# Side-chain swaps in a nanobody against a bacterial OmpA-like domain

Target, a bacterial OmpA-like domain-containing protein: MIHFDFDRAILRPGDVQVLDEKLPILRDNPQLRIRVAGNCDERGSDEYNLALGNRRAITAKQYLVAHGIDASRIEVVSYGKEKPIDPGHNEEAWAKDRNDQFENLSTNVVLR

Starting nanobody (VHH): EVQLVESGGGLVQAGGSLRLSCVASGIIDDDSVMAWYRQPPGNERDWVATIEGGTTYYADSVKGRFTVSRDNAKNTLYLQMNSLEPEDTATYYCWDVFRNIWGQGTLVTVSS

Predicted structure:
Amino acid sequence: MIHFDFDRAILRPGDVQVLDEKLPILRDNPQLRIRVAGNCDERGSDEYNLALGNRRAITAKQYLVAHGIDASRIEVVSYGKEKPIDPGHNEEAWAKDRNDQFENLSTNVVLR
Amino acid sequence: EVQLVESGGGLVQAGGSLRLSCVASGIIDDDSVMAWYRQPPGNERDWVATIEGGTTYYADSVKGRFTVSRDNAKNTLYLQMNSLEPEDTATYYCWDVFRNIWGQGTLVTVSS
Repeated sequence: MIHFDFDRAILRPGDVQVLDEKLPILRDNPQLRIRVAGNCDERGSDEYNLALGNRRAITAKQYLVAHGIDASRIEVVSYGKEKPIDPGHNEEAWAKDRNDQFENLSTNVVLR
Repeated sequence: EVQLVESGGGLVQAGGSLRLSCVASGIIDDDSVMAWYRQPPGNERDWVATIEGGTTYYADSVKGRFTVSRDNAKNTLYLQMNSLEPEDTATYYCWDVFRNIWGQGTLVTVSS
């Protein structure tokens, strides 16, 4: 999982490190397909946050594609603010809710 | 291998201006996401500014004073720093986000 600052879809150095850790797994398992699910904290409209979540997911996909992963192996979805990790109304909760989640779409590959 | 080299740092009086340069040995174009970070003495690296395509983003602490820009013909990223204050004293680094490479940094010292 990677995280974002308020109202941004910009990768941070720590999140790039998380993406780099996924690259050998994706390279060693060429049949592996993943979904990147973009998420937002509760602030703003549903429509605004659907668009922001989509940008967050696309940014992560773009990084992986730039490092040689075939774009067709990476599905992107946005849940906007509809799936909070922490439903609280404070910065600690909101920081957790601003994220991209990575799902394994392949039934015969175990993510490690 | 792409390398990034920052230059333009130095000693400047508060209220003054400096322009930092970051020259890449590889192509920088509109598809590149480039950023400036700074590390104050004894502290961690802090985000300063990002350029993605034609869009620029700034940390609140530098908004209105700093301008990030790119010259694709010269493979060079710039940071124009105006109205400098002592708290702007740091080593400034450029970062090619998608390549995940950093320059060696250039020191900026702002005297009161």

The site combined a target loop (Arg8, Ile10, Leu11, Arg12) with helical surface around Pro13, Val16, Asp20, Gln62, Tyr63 and His67. The starting nanobody set CDR2 against Arg8 and Ile10, spread CDR3 from Leu11 across the helices, and touched Pro13 with its framework residues Tyr37 and Trp102. Numbering is sequential along each chain and follows no antibody scheme.

All structures and outcomes here are predictions, with no binding measurements behind them. Each variant was made from, and compared with, the best design so far.

## Thr50Asn/Arg99Asn

Thr50Asn/Arg99Asn ranked lower than the starting design. Thr50 in CDR2 had rested against target Ile10, while Arg99 in CDR3 only grazed His67. Asparagine may suit the nonpolar isoleucine less than threonine does, but the variant had no reliable pose to confirm this.

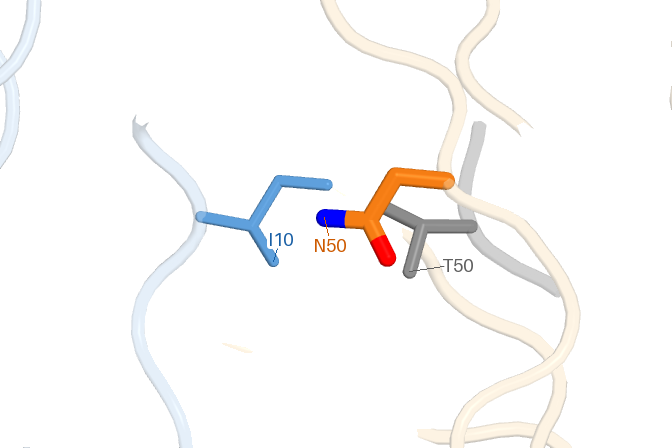
Thr50Asn beside target Ile10, with the old side chain gray, the new one orange and the target blue. Here and below, any dashes link polar atoms that lie close in one sampled model; the text follows the consensus of the predictions, so the two can differ.

## Val97Leu/Asn100Ile

The calculation strongly disfavored Val97Leu/Asn100Ile. In CDR3, Val97 had touched target Leu11, and Asn100 had lain against Val16 while hydrogen-bonding to Asp20. An isoleucine side chain cannot make that bond, a plausible cost, although the longer leucine may also have fitted poorly.

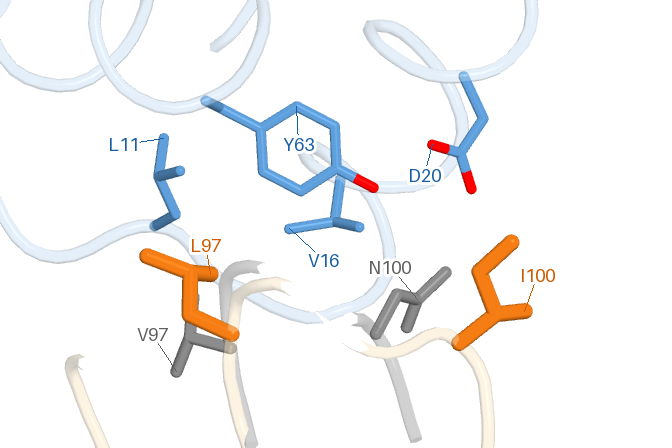
Val97Leu/Asn100Ile laid onto the earlier pose, with target Leu11, Val16, Asp20 and Tyr63.

## Arg99Lys/Asn100Asp

Predicted affinity was far lower for Arg99Lys/Asn100Asp. Lysine preserved the positive charge near target His67, whereas aspartate replaced the hydrogen-bond donor facing target Asp20 with a like charge. Repulsion between the acids seemed the likelier problem.

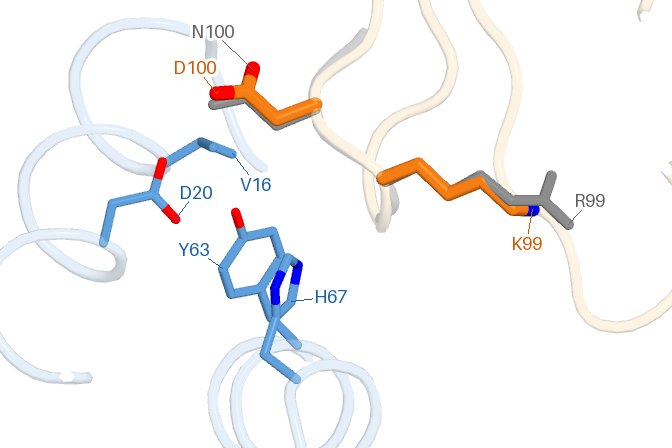
Arg99Lys/Asn100Asp on the earlier pose, near target Val16, Asp20 and His67.

## Tyr58Gln/Asn100Met

Tyr58Gln/Asn100Met was predicted to be very damaging. Tyr58 in CDR2 had made a backbone hydrogen bond to target Arg8, which glutamine could in principle retain. Suspicion therefore fell more on methionine, which has no side-chain donor for target Asp20.

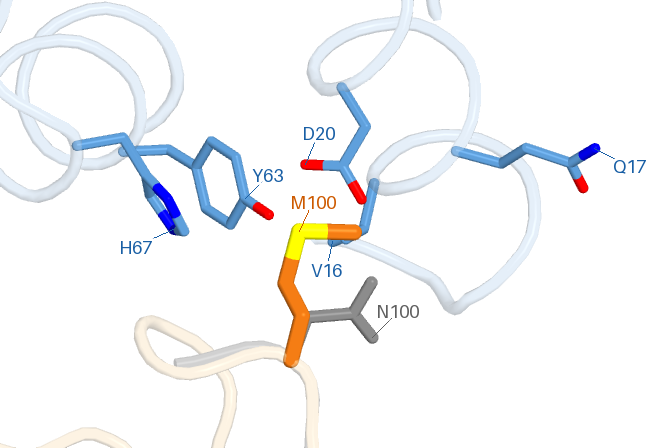
Asn100Met on the earlier pose, among target Val16, Gln17, Asp20 and Tyr63.

## Phe98Leu/Arg99Lys/Asn100Asp

The CDR3 variant Phe98Leu/Arg99Lys/Asn100Asp ranked far lower. Phe98 had leaned on target Gln62 and Tyr63, with a backbone hydrogen bond to His67. Leucine offers that helix less surface, but its effect could not be separated from that of putting an acid near target Asp20.

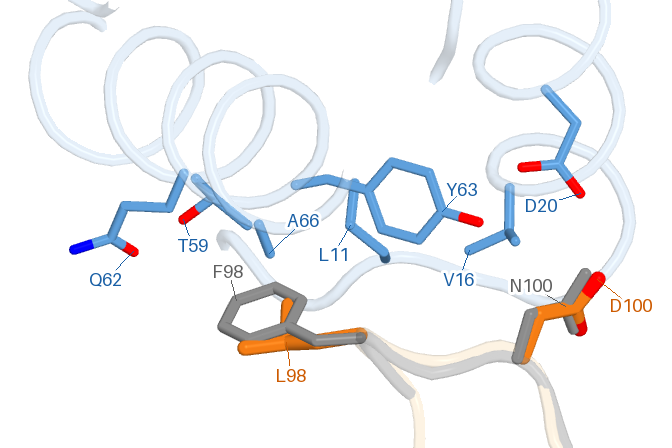
Phe98Leu/Asn100Asp overlaid on the earlier pose, with target Asp20, Gln62 and Tyr63.

## Thr50Val/Trp95Asp

With Thr50Val/Trp95Asp, predicted affinity fell steeply. Trp95 in CDR3 had covered target Leu11, Arg12, Pro13 and Val16. A small, charged aspartate is a poor substitute on this largely nonpolar patch, and probably mattered more than the similarly sized valine beside target Ile10.

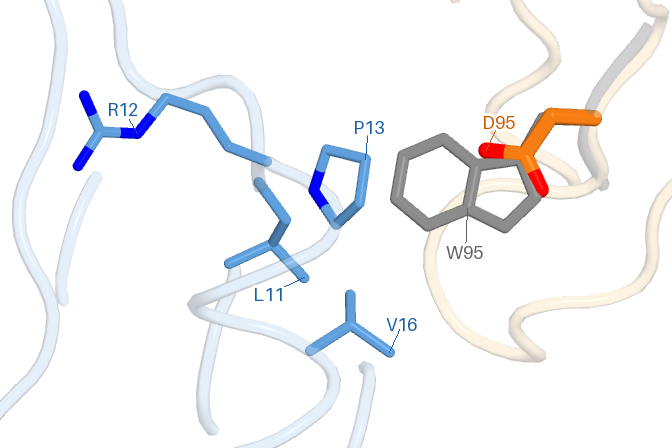
Trp95Asp on the earlier pose, facing target Leu11, Arg12, Pro13 and Val16.

## Tyr58Lys/Val97Leu/Asn100Ser

Tyr58Lys/Val97Leu/Asn100Ser was heavily disfavored, and the complex could not be modelled with confidence. Each swap carried a possible cost: lysine brought positive charge near target Arg8, leucine added bulk at Leu11, and serine may have been too short to reach Asp20.

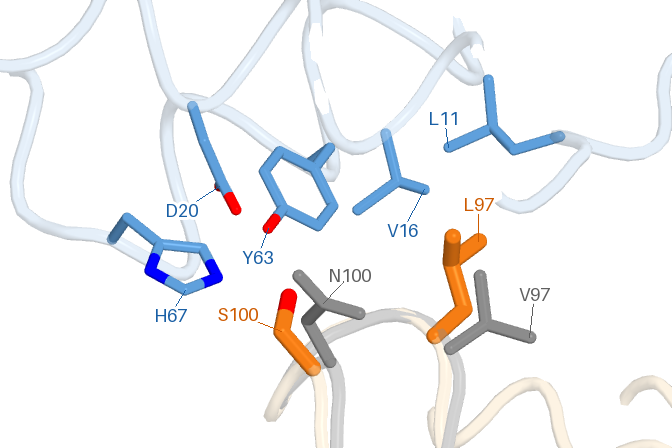
Val97Leu/Asn100Ser placed on the earlier pose, with target Leu11, Val16 and Asp20.

## Thr50Phe/Tyr57Trp

Thr50Phe/Tyr57Trp ranked far below the starting design. Both original CDR2 residues had contacted target Ile10. Larger aromatic groups can bury more nonpolar surface, but enlarging both around the same isoleucine may have overcrowded it.

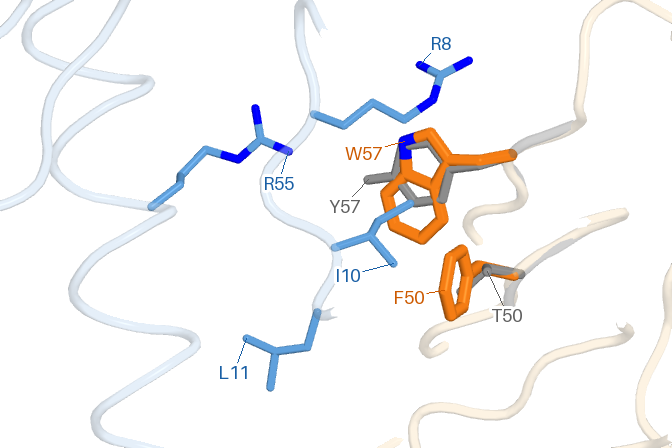
Thr50Phe/Tyr57Trp on the earlier pose, around target Arg8, Ile10 and Arg55.

## Ser32Ala/Phe98Tyr/Asn100Gln

A large loss of affinity was predicted for Ser32Ala/Phe98Tyr/Asn100Gln. Ser32 in CDR1 had no persistent target contact, and tyrosine retained the ring that had met target Gln62 and Tyr63. Glutamine carries asparagine's amide one carbon farther out, so the bond to target Asp20 may depend on exact reach.

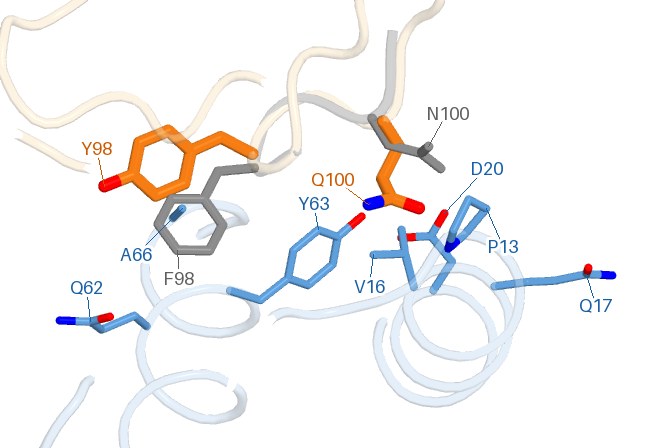
Phe98Tyr/Asn100Gln laid onto the earlier pose, with target Val16, Asp20, Gln62 and Tyr63.

## Tyr57Ile/Arg99Tyr

The calculation ranked Tyr57Ile/Arg99Tyr much lower. The swaps removed a CDR2 ring from target Ile10 and a CDR3 positive charge at the edge of His67. Without a dependable pose, these modest contacts did not explain so large a drop.

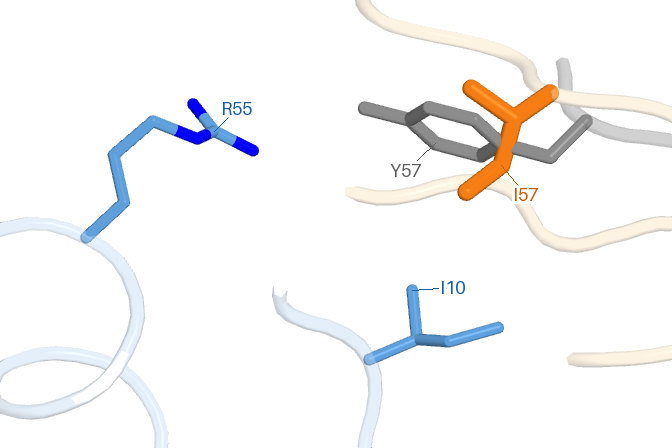
Tyr57Ile with target Ile10 and Arg55.

## Trp95Glu/Val97Phe/Asn100Trp

Trp95Glu/Val97Phe/Asn100Trp was predicted to be severely damaging. CDR3 lost its broad ring over target Pro13 and Val16, and gained bulky rings where small residues had met Leu11 and Asp20. Aromatic surface apparently could not simply be moved along the loop.

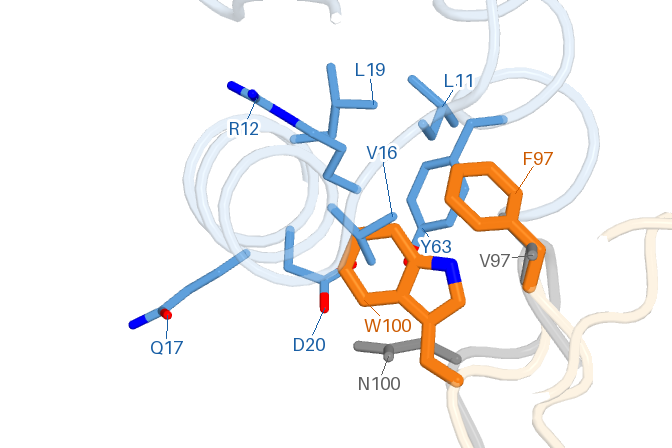
Val97Phe/Asn100Trp on the earlier pose, against target Leu11, Val16, Asp20 and Tyr63.

## Glu52His/Phe98Tyr/Asn100Asp

Glu52His/Phe98Tyr/Asn100Asp ranked much lower. Glu52 in CDR2 had no stable partner on the target, so its contacts offered no explanation. Tyrosine added only a hydroxyl, leaving the new acid opposite target Asp20 as the clearest suspect.

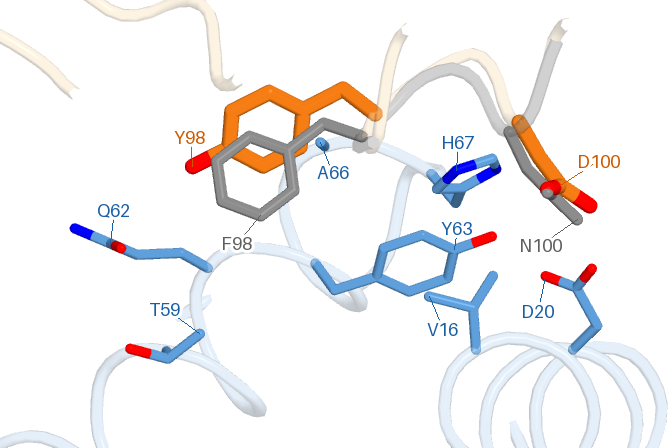
Phe98Tyr/Asn100Asp on the earlier pose, with target Asp20, Gln62, Tyr63 and His67.

## Thr55Arg/Phe98Tyr/Asn100Asp

Predicted affinity dropped sharply with Thr55Arg/Phe98Tyr/Asn100Asp. Thr55 in CDR2 had made no lasting target contact. If binder Asp100 was repelling target Asp20, a positive charge added on another loop did not compensate.

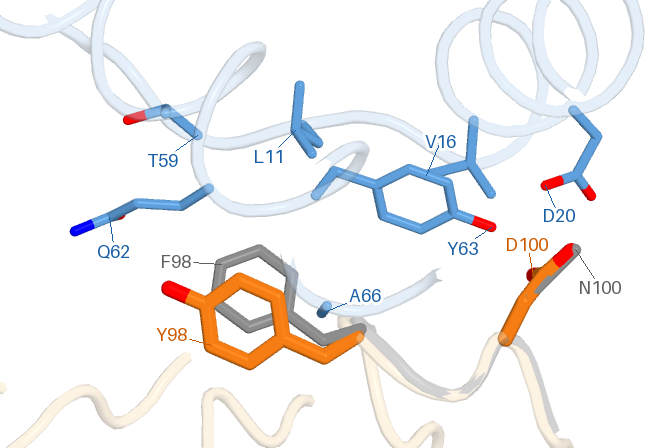
Phe98Tyr/Asn100Asp overlaid on the earlier pose, near target Leu11, Asp20 and Tyr63.

## Ser32Ala/Phe98Tyr/Asn100Asp

Ser32Ala/Phe98Tyr/Asn100Asp was strongly disfavored, leaving the starting nanobody as the best design so far. The same CDR3 pair had now fared badly alongside different swaps at noncontacting positions. That implicated the pair without showing which member was responsible.

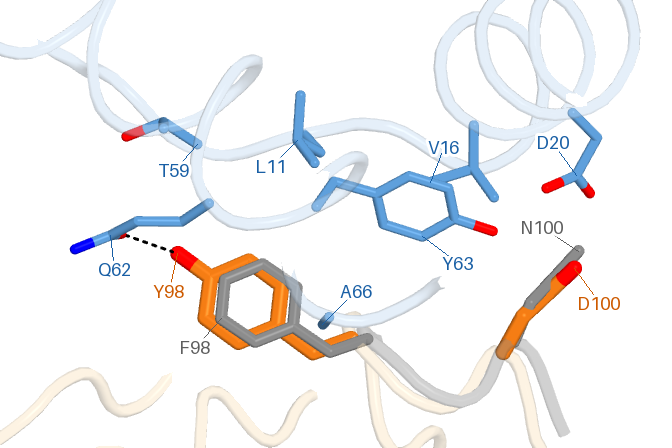
Phe98Tyr/Asn100Asp among target Val16, Asp20, Gln62 and Tyr63.

## Thr50Asp/Phe98Tyr

Thr50Asp/Phe98Tyr ranked far higher and became the best design so far. Asp50 stayed against target Ile10 and formed a salt bridge with Arg8. Tyr98 kept phenylalanine's contacts with the target helix and also reached Thr59.

Nearby, binder Tyr57 shifted from target Ile10 to Arg8, and binder Val33 picked up Ile10. Target Arg8 lost its contact with framework Trp47 and no longer lay near the like-charged binder Lys63. Giving Arg8 an acidic partner plausibly drove the gain, although neither swap was tried alone. Tyr98 was evidently compatible with the site, which pointed to position 100 in the earlier Phe98Tyr losses.

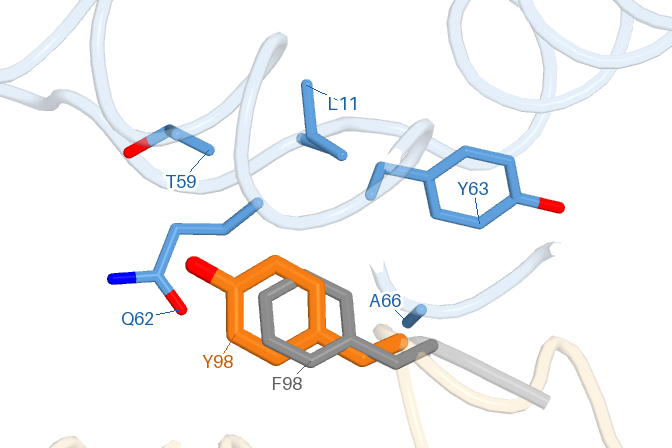
Phe98Tyr beside target Thr59, Gln62, Tyr63 and Ala66.

## Asp50Asn/Val97Tyr/Arg99Tyr

Against the new best design, Asp50Asn/Val97Tyr/Arg99Tyr was predicted to be highly damaging. Neutral asparagine cannot maintain the salt bridge to target Arg8. Tyrosine may also have been too large where Val97 had nestled against target Ile10 and Leu11, while the effect of replacing Arg99 remained unclear.

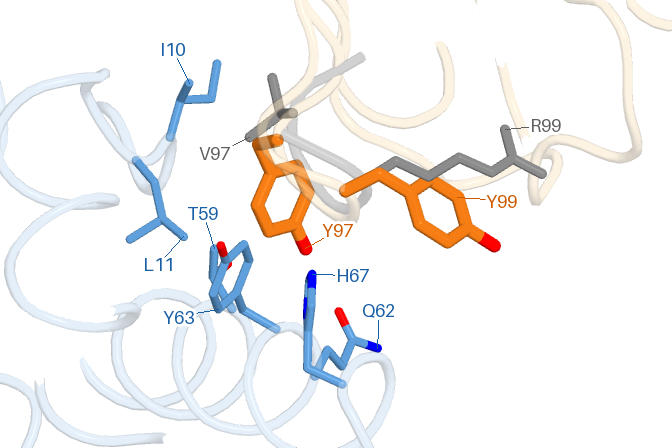
Val97Tyr/Arg99Tyr with target Ile10, Leu11, Tyr63 and His67.

## Val33Ala/Tyr57Phe/Tyr98Arg

The calculation favored Val33Ala/Tyr57Phe/Tyr98Arg, and all three swaps were carried forward. Ala33 in CDR1 still touched target Ile10, and Phe57 still lay against Arg8, suggesting that neither valine's bulk nor tyrosine's hydroxyl was needed.

Arg98 gave up contacts with target Thr59, Tyr63 and His67, but hydrogen-bonded to Gln62 and rested along Gln62 and Ala66. Arginine's long stem and polar tip may suit this partly polar helix face, though the gain could not be assigned to one swap.

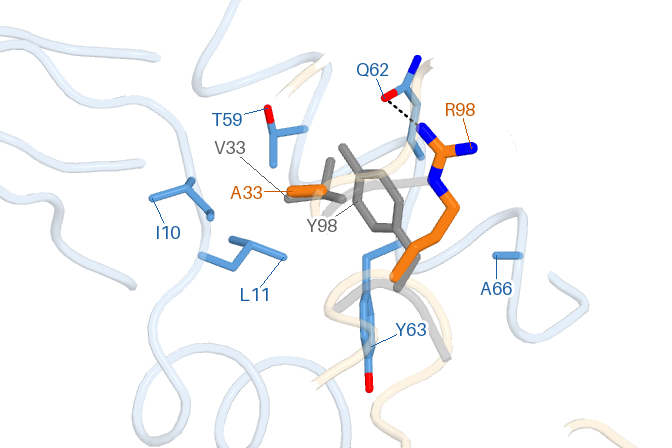
Val33Ala/Tyr98Arg with target Ile10, Gln62, Tyr63 and Ala66.

## Asp50Tyr/Arg99Thr

Asp50Tyr/Arg99Thr ranked far below the best design so far. Tyrosine put a bulky, neutral ring in place of the acid paired with target Arg8, probably the main cost. Arg99 by then made a backbone hydrogen bond to target His67, which a branched threonine might have disturbed.

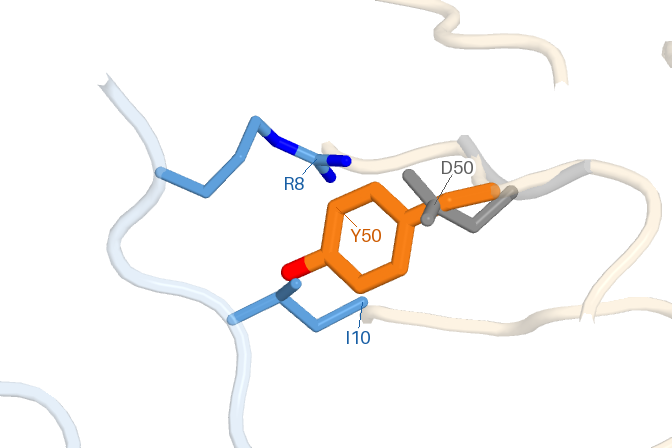
Asp50Tyr laid onto the earlier pose, beside target Arg8 and Ile10.

## Phe57Glu/Arg98Leu

Predicted affinity was lower for Phe57Glu/Arg98Leu, which was not kept. Glu57 touched target Arg8, as did framework Trp47, but the new acid formed no salt bridge. Leu98 contacted target Gln62 and Tyr63 and restored the backbone bond to His67, while losing the Gln62 hydrogen bond and the Ala66 contact. Those losses, or removal of the ring beside target Arg8, could explain the decline.

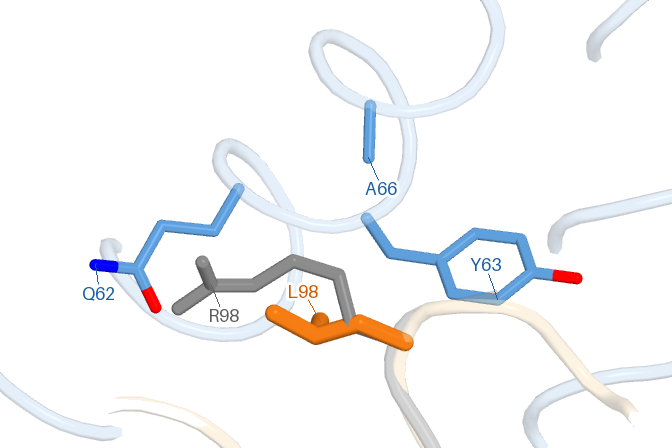
Arg98Leu against target Gln62, Tyr63 and Ala66.

## Val33Ala/Thr50Asp/Tyr57Phe/Phe98Arg: the final design

The best design overall carried these four swaps and ranked far higher than the start.

Final sequence: EVQLVESGGGLVQAGGSLRLSCVASGIIDDDSAMAWYRQPPGNERDWVADIEGGTTFYADSVKGRFTVSRDNAKNTLYLQMNSLEPEDTATYYCWDVRRNIWGQGTLVTVSS

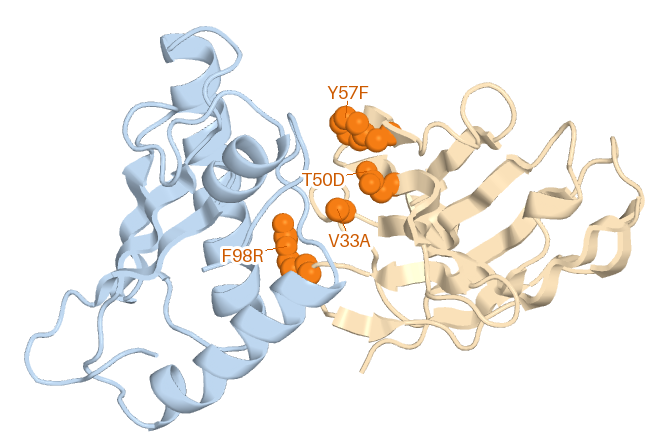
The final complex, with the target pale blue, the binder pale orange and side chains that differ from the start as orange spheres.

## What this target wants from a binder

At the target loop, the predictions favored a short acid at binder position 50, paired with Arg8 and lying against Ile10. In the confidently modelled final complex, binder Glu52 made the same kinds of contact, Phe57 set a ring against Arg8, and small nonpolar Ala33 touched Ile10.

In the middle, the favored designs kept binder Trp95 over target Arg12, Pro13 and Val16, compact Val97 against Ile10 and Leu11, and the untested framework aromatics Tyr37 and Trp102 on Pro13. On the helices, they kept the short neutral amide of binder Asn100 bonded to target Asp20. Binder position 98 accepted aromatic rings, but the top design used arginine against target Gln62 and Ala66, with binder Arg99 making the backbone bond to His67.

The predictions argued against acids at binder positions 95 and 100, extra bulk at 50 or 97, and removing the charge of Asp50. Every variant that replaced Arg99 or Asn100 also ranked lower. Because swaps always came in combination, these single-position preferences remain inferences.